Scientist: The target is a UspA domain-containing protein from Halobacteria, possibly just one domain of it, and the binder is a nanobody.

Target sequence: MKILAPVDSSERSREALRFAAEMVRAFGGELHAVHITDVRGSHTEELLDKARAVLDEEGIEEDPEVVMNLTLHRPRASDRVGRDILRVAAEEECDHIVMGHYGDGRIGRAILGSAAETVVRAAEIPVTIIP

Starting nanobody: QVQLVESGGGLVQAGGSLRLSCAASGFTISIRNMAWYRQAPGKEREWVAAISADGGITKYADSVKGRFTISRDNAKNTVYLQMNSLKPEDTAVYYCYVDRSRSYWGQGTQVTVSA

The two are predicted to dock like this:
């Protein structure tokens, strides 16, 4: 099993990462944590440190990685993030995606963010959404 | 093997210019976003500039806007950083970075700007 776990600055994404780590421990395999962003800046490093802390607690030695998308300033950025997630999953030969429900931060119902919606609609591998 | 090799660093006086080069091997840069980062002594690595695969989008950190220019020559599989009006605070090791699903960094080239 090779899981792709997209992460952002939200606590929701760290909860999804922890769930993915638990899956890897239970079934065996690899976990690849990735953040899709404009450029890798200082706040990105803080985000990666928090993700690293979760992975360390779960006994996962793989480092989180960054994928840049310089078009995120344009409309429909969340859709492009979703497409990047699918591309990374294919490039890394992942067989599962585990991600949080993030984007616009809605509460009270399971509204997928544009990135999660894009992934769920277009993925050809299993996707787990952590509400 | 993916490899990035920076060159062109050195010692320069404030107000001077340097041109850094990043030669890529093991992949073609024509389909990849590329970036420059730098790390000053005792500080975390920070982003400097980025350029899109087709060269149509360039972005710069506020501290270097108007002074630095990122460019690419896909035929030579090389990315450049033209640094003008250099200041002592630009002193750092400069790293080339490629936009892939895994992070790839060069070994770095030292730039030292004397007052």
């Amino acid at each position: 099993m090779k899981i792709l776990a997209p992460v952002d600055s939200s606590e929701r994404s760290r909860e999804a990462l922890r769930f993915a780590a638990e899956m890897v421990r239970a079934f065996g395999g690899e976990l690849h944590a990735v953040h899709i962003t404009d450029v890798r800046g200082s706040h990105t490093e803080e985000l990666l440190d928090k993700a690293r802390a979760v992975l360390d607690e779960e006994g996962i030695e793989e480092d989180p990685e960054v994928v840049m998308n310089l078009t995120l300033h344009r409309p429909r950025a969340s859709d492009r993030v979703g497409r990047d997630i699918l591309r990374v999953a294919a490039e890394e030969e992942c067989d599962h995606i585990v991600m949080g429900h993030y984007g616009d931060g809605r509460i009270g119902r399971a509204i997928l963010g544009s990135a999660a919606e894009t992934v769920v609609r277009a993925a050809e591998i299993p996707v787990t959404i952590i509400p | 093997q993916v490899q990035l090799v920076e060159s062109g660093g050195g010692l320069v006086q404030a107000g001077g210019s340097l041109r850094l080069s990043c030669a890529a091997s093991g992949f073609t840069i024509s389909i990849r976003n590329m970036a420059w980062y730098r790390q000053a002594p005792g500080k975390e690595r920070e982003w400097v500039a980025a350029i899109s695969a087709d060269g149509g989008i360039t972005k710069y950190a506020d501290s270097v806007k108007g002074r630095f220019t990122i460019s690419r020559d896909n035929a030579k599989n090389t990315v450049y950083l033209q640094m003008n009006s250099l200041k002592p605070e630009d002193t750092a090791v400069y790293y080339c970075y490629v936009d892939r699903s895994r992070s790839y960094w060069g070994q770095g080239t030292q730039v030292t700007v004397s007052a």

Where is the site?

Colleague: It spans a target strand around E65 to M68, loops carrying D38 to R40 and L70, and a helix bearing R87, E91 and E92. Numbering runs sequentially along each chain, with no antibody scheme. All the structures and binding outcomes here come from computer prediction, not measurement.

Scientist: Does predicted binding get worse or better with N to Y at binder position 33?

Colleague: Much worse, most likely. N33, in CDR1, rests against the target's L70. With tyrosine the nanobody has no reliable placement, so I can only infer that the ring is too bulky here.

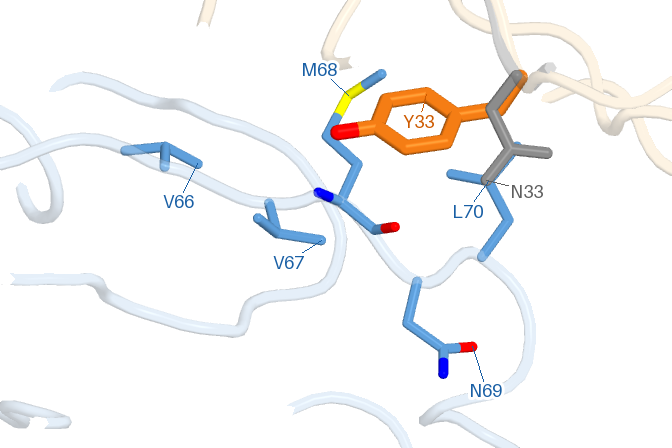
N to Y at position 33, overlaid on the earlier pose near target V66 to L70, with the old side chain gray, the new one orange and target residues blue. These views use one predicted model apiece and draw its polar contacts as dashes; the text counts only contacts that most of the models share.

Scientist: Does S to L at position 52 give the target a stronger predicted partner than the baseline, our best design so far?

Colleague: No, a far weaker one is predicted. S52, in CDR2, only grazes the target's L70. Leucine could in principle add hydrophobic contact, but no convincing complex emerges. There may be too little room.

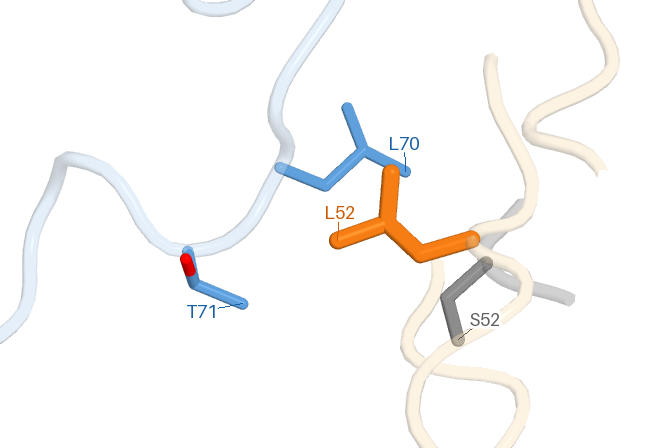
S to L at position 52, overlaid on the earlier pose beside target L70 and T71.

Scientist: Tell me if Y to F at position 97 compromises modelled binding.

Colleague: Yes, severely, in the prediction. Y97, in CDR3, hydrogen bonds to the backbone of target V66 and lies against M68. Phenylalanine lacks only the hydroxyl, yet the docking becomes uncertain, which suggests that this polar group helps position the binder.

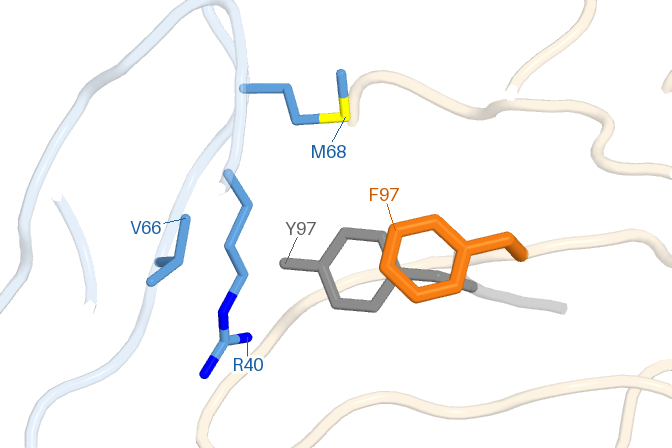
Y to F at position 97, with target R40, V66 and M68.

Scientist: Could D to N at position 99 boost predicted binding?

Colleague: No, it is expected to reduce binding sharply. D99, also in CDR3, touches the target's M68 and hydrogen bonds to its backbone. Asparagine is similar in size but neutral, with an amide replacing the carboxylate. It yields no dependable pose, and the contacts don't say why so modest a change costs so much.

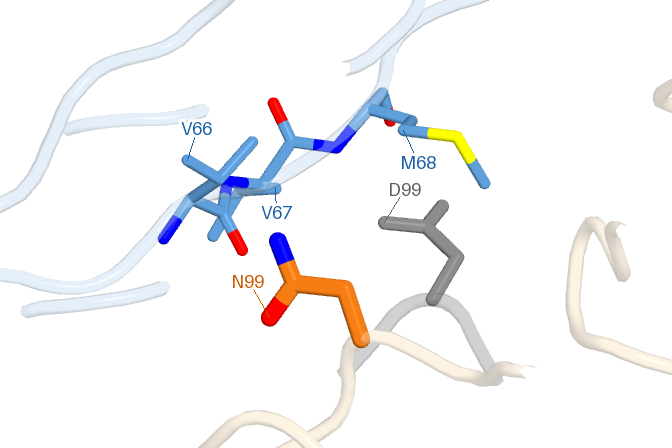
D to N at position 99, overlaid on the earlier pose by target V66, V67 and M68.

Scientist: Going by the predictions, is D to E at position 99 worth synthesizing for tighter binding?

Colleague: No, it is predicted to bind far worse. Glutamate keeps the charge, but the binding arrangement is left unresolved. Its extra carbon may carry the carboxylate past the target's M68 backbone, where aspartate makes its bond.

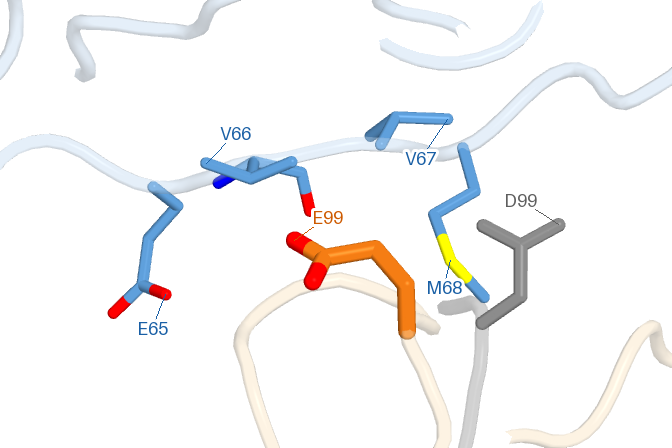
D to E at position 99, overlaid on the earlier pose along target E65 to M68.

Scientist: What does Y to I at position 97 do to affinity?

Colleague: It lowers the predicted affinity. Isoleucine has neither the ring that meets target M68 nor the hydroxyl to reach the V66 backbone, and its complex can't be placed with confidence. Why it suffers less than phenylalanine is unclear.

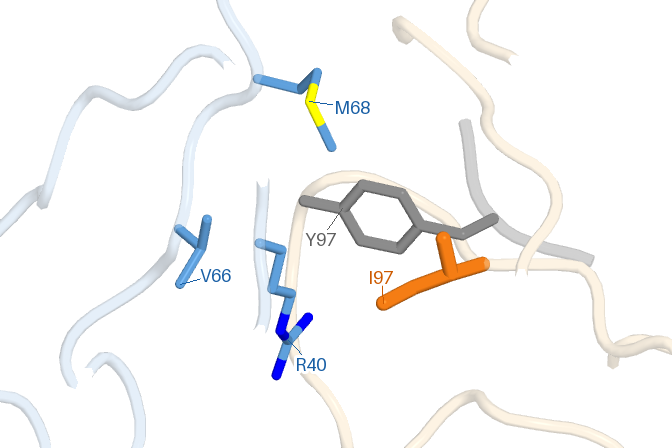
Y to I at position 97, with target R40, V66 and M68.

Scientist: Is computed binding worse or better with N to W at position 33?

Colleague: Far worse, most likely. Asparagine's contact with target L70 gives way to no trustworthy pose at all. As with tyrosine, a large ring seems more than this spot can hold.

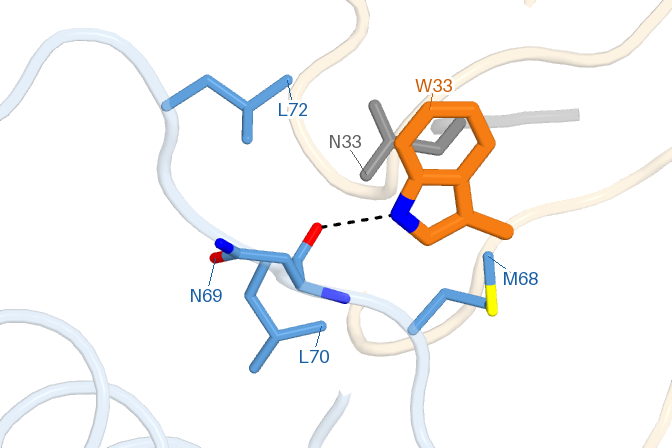
N to W at position 33, with target M68, N69, L70 and L72.

Scientist: Is S to T at position 101 expected to make a stronger partner than the baseline?

Colleague: No, a much weaker one, by the prediction. S101, in CDR3, nestles against target V88 and E92 and hydrogen bonds to E91 and E92, while its backbone bonds to H32. Threonine keeps the hydroxyl but gives no settled complex. Perhaps its added methyl crowds the helix or distorts the loop.

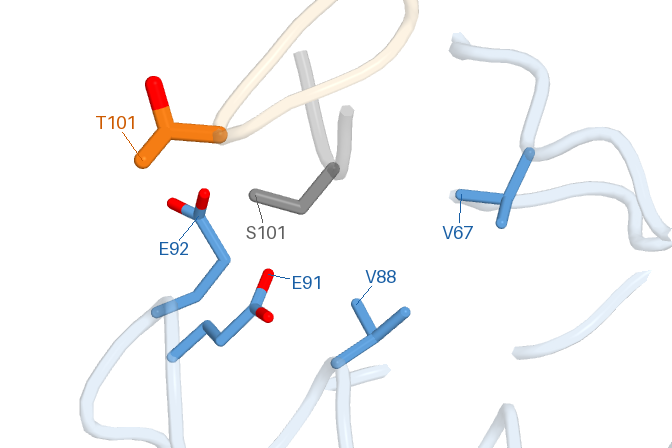
S to T at position 101, overlaid on the earlier pose among target V67, V88, E91 and E92.

Scientist: Does D to M at position 99 compromise binding?

Colleague: Yes, it is predicted to do so badly. Methionine is longer and a poor hydrogen bonder, so it is unlikely to replace aspartate's link to the target's M68 backbone. No credible docking remains.

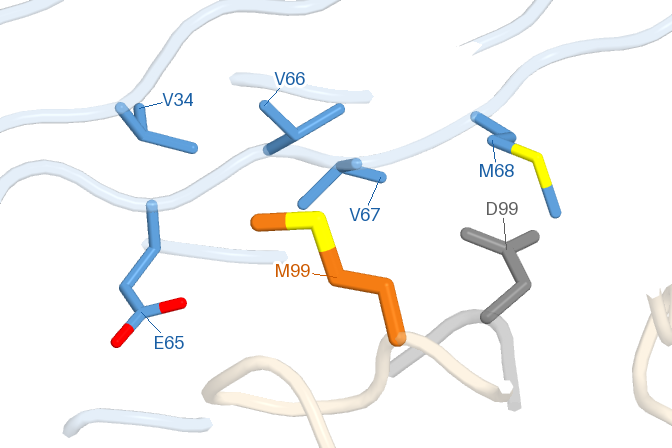
D to M at position 99, overlaid on the earlier pose near target V34 and E65 to M68.

Scientist: Might M to V at position 34 boost modelled binding?

Colleague: Yes, it is predicted to, and this variant becomes the baseline. Both side chains at this CDR1 position just brush the target's M68, so the changes lie elsewhere. Binder Y97 gains a hydrogen bond to target R40, and binder R100 gains a salt bridge to E91 and a backbone-to-backbone bond with V66. Binder R32 loses its salt bridge to E91 but also moves clear of the like-charged R87, and S101 loses its bond to H32.

Position 34 usually points into a nanobody's core, so I infer that the smaller valine lets the loops settle differently.

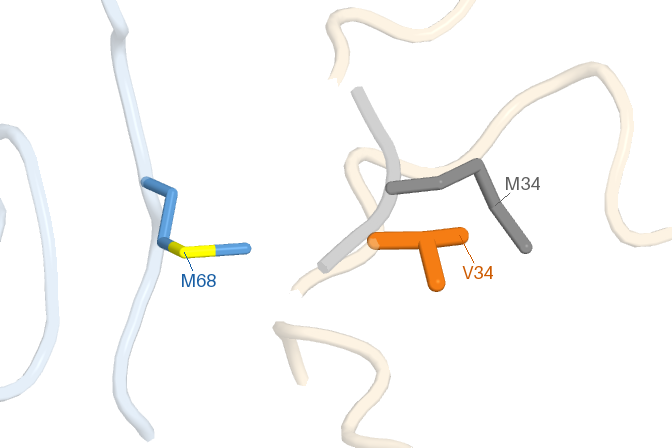
M to V at position 34, with target M68.

Scientist: With V34 carried forward, is N to A at position 33 worth making?

Colleague: No, it is predicted to bind worse. In this baseline, N33 both touches target M68 and hydrogen bonds to its backbone. Alanine keeps the touch and loses the bond, suggesting that fitting the space is not enough.

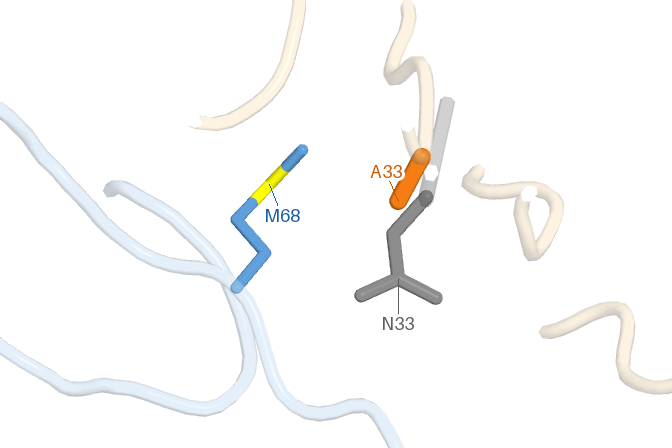
N to A at position 33, with target M68.

Scientist: How does D to F at position 99 affect affinity?

Colleague: Predicted affinity falls steeply. D99 now lies against target V67 and M68, still bonded to the M68 backbone. Phenylalanine leaves the pose undetermined, plausibly because it brings bulk and no hydrogen bonding group to that strand.

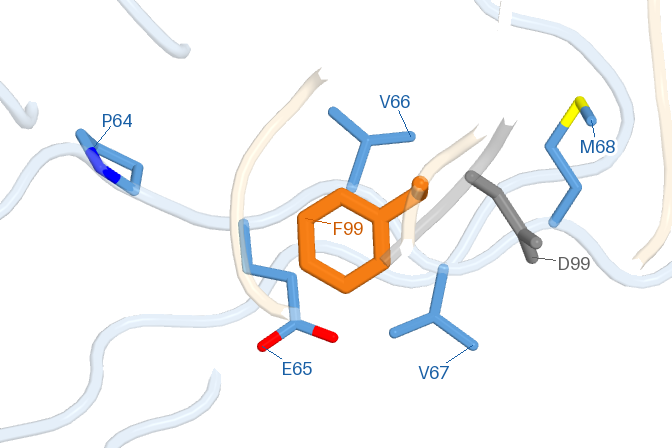
D to F at position 99, overlaid on the earlier pose along target P64 to M68.

Scientist: Does predicted binding get worse or better with R to I at position 100?

Colleague: Worse, most likely. R100, in CDR3, forms salt bridges with target E65, E91 and E92, lies against V67 and pairs with the V66 backbone, though it sits near the positive R87. Isoleucine keeps only a faint contact with E92. Binder Y97 also loses R40, and binder R32 returns near R87. New contacts from N33 to target L70 and S101 to H32 apparently can't compensate.

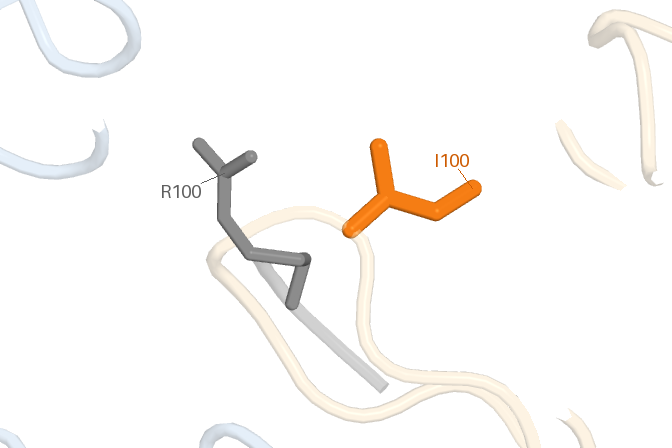
R to I at position 100, with the old binder overlaid on the new pose and no target residue near enough to draw.

Scientist: Is R to D at position 100 expected to give the target a stronger partner?

Colleague: No, the prediction is a far weaker one, with no well-defined complex. The edit puts a negative charge where arginine paired with the target's glutamates. Repulsion would explain why it fares worse than neutral isoleucine.

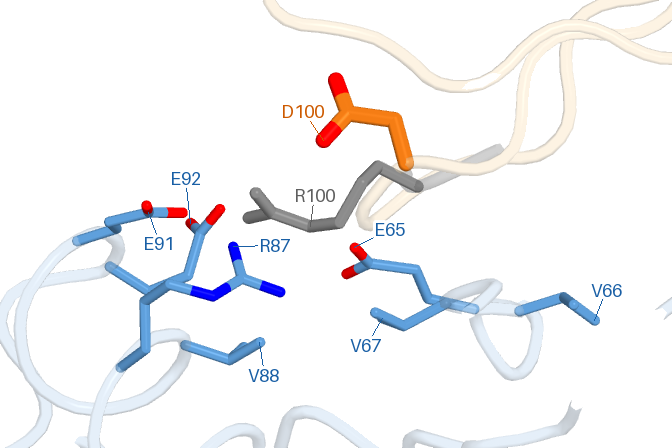
R to D at position 100, overlaid on the earlier pose near target E65, R87, E91 and E92.

Scientist: Tell me whether S to D at position 101 compromises binding.

Colleague: Yes, modelled binding is compromised. In this baseline S101 only skims target E65, and aspartate makes no lasting contact. So small a loss explains little, but another negative charge may be unwelcome near this acidic patch.

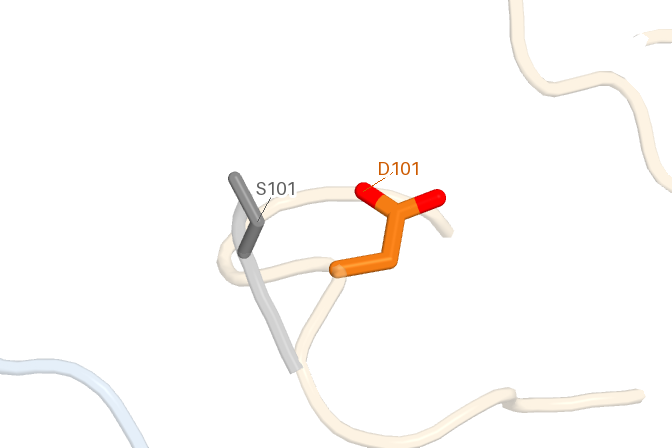
S to D at position 101, with the old binder overlaid on the new pose and no target residue near enough to draw.

Scientist: Could N to L at position 33 strengthen computed binding?

Colleague: No, it is expected to weaken it greatly. Leucine is nearer asparagine's size than the rings are, but its side chain can't hydrogen bond to the target's M68 backbone. The nanobody finds no reliable position, perhaps through both added bulk and lost polarity.

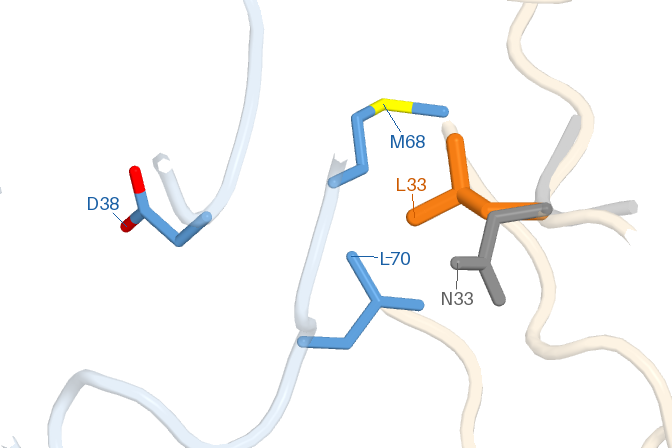
N to L at position 33, overlaid on the earlier pose near target D38, M68 and L70.

Scientist: Is N to S at position 33 worth synthesizing?

Colleague: No, its predicted binding is weaker. Serine still touches target M68 but misses the backbone bond, perhaps being too short. Binder Y97 loses its bond to R40 too. Binder K59 gains a hydrogen bond to target H73, and S103 one to the P64 backbone, but these seem insufficient.

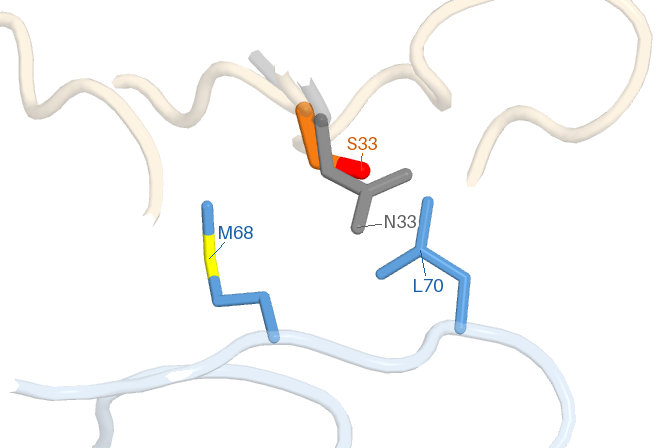
N to S at position 33, with target M68 and L70.

Scientist: What does D to S at position 99 do to affinity?

Colleague: It raises the predicted affinity, so this variant becomes the baseline. Serine gives up aspartate's contact with target V67 but hydrogen bonds to the backbones of both V66 and M68, still touching M68. Binder R100 loses its backbone bond to V66 and now leans on R87, while binder N33 gains contact with L70, and K59 with D38. A small hydroxyl that can donate and accept hydrogen bonds seems to suit this strand.

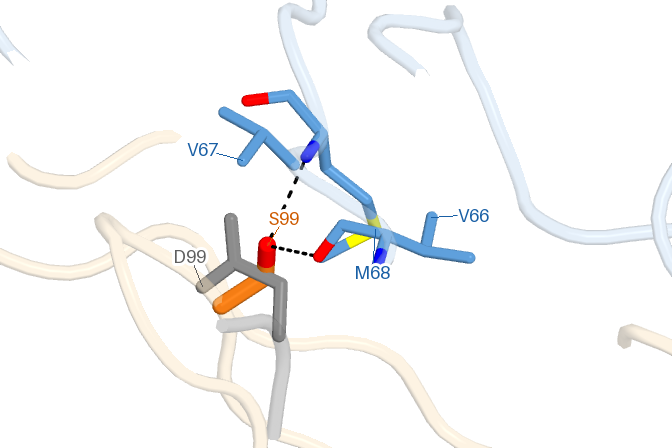
D to S at position 99, with target V66, V67 and M68.

Scientist: Which design is best overall?

Colleague: The one combining M to V at position 34 with D to S at position 99. It is predicted to bind far better than the start, though its interface is modelled with only moderate confidence.

Final nanobody: QVQLVESGGGLVQAGGSLRLSCAASGFTISIRNVAWYRQAPGKEREWVAAISADGGITKYADSVKGRFTISRDNAKNTVYLQMNSLKPEDTAVYYCYVSRSRSYWGQGTQVTVSA

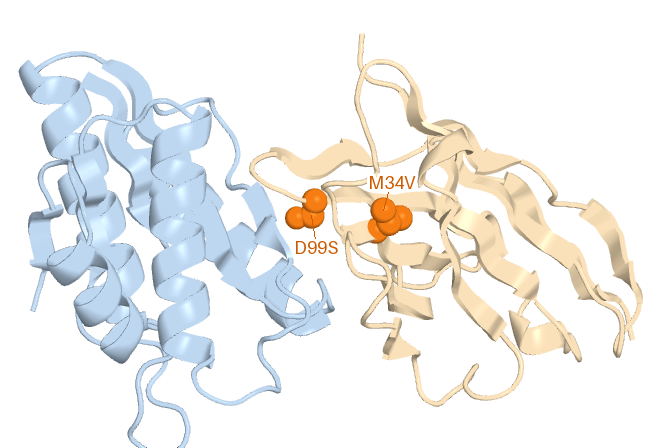
The final complex, with the target pale blue, the binder pale orange and the side chains that differ from the start as orange spheres.

Scientist: So what does this target want from a binder?

Colleague: The predictions favor compact polar side chains along the target's V66 to M68 backbone, namely asparagine at binder position 33 and serine at 99. They favor tyrosine at 97, whose hydroxyl now bonds to target R40, and valine at 34, probably for loop shape. Facing the helix, they favor arginine at 100, paired with E91, and serine at 101, which in the final model bonds to R87 and E91.

Other binder residues support the interface but are untested. A35, W47, A50 and I57 cover the target's hydrophobic M68, V39 and L70, while Y37 and W105 meet R40. K59 pairs with D38, R102 with E62 and E92, and S103 bonds to E65.

The predictions argue against bulky side chains at binder positions 33, 52 and 99, shortening N33, even asparagine at 99, and removing the hydroxyl at 97. They also disfavor isoleucine at 100, threonine at 101, and a negative charge at either position.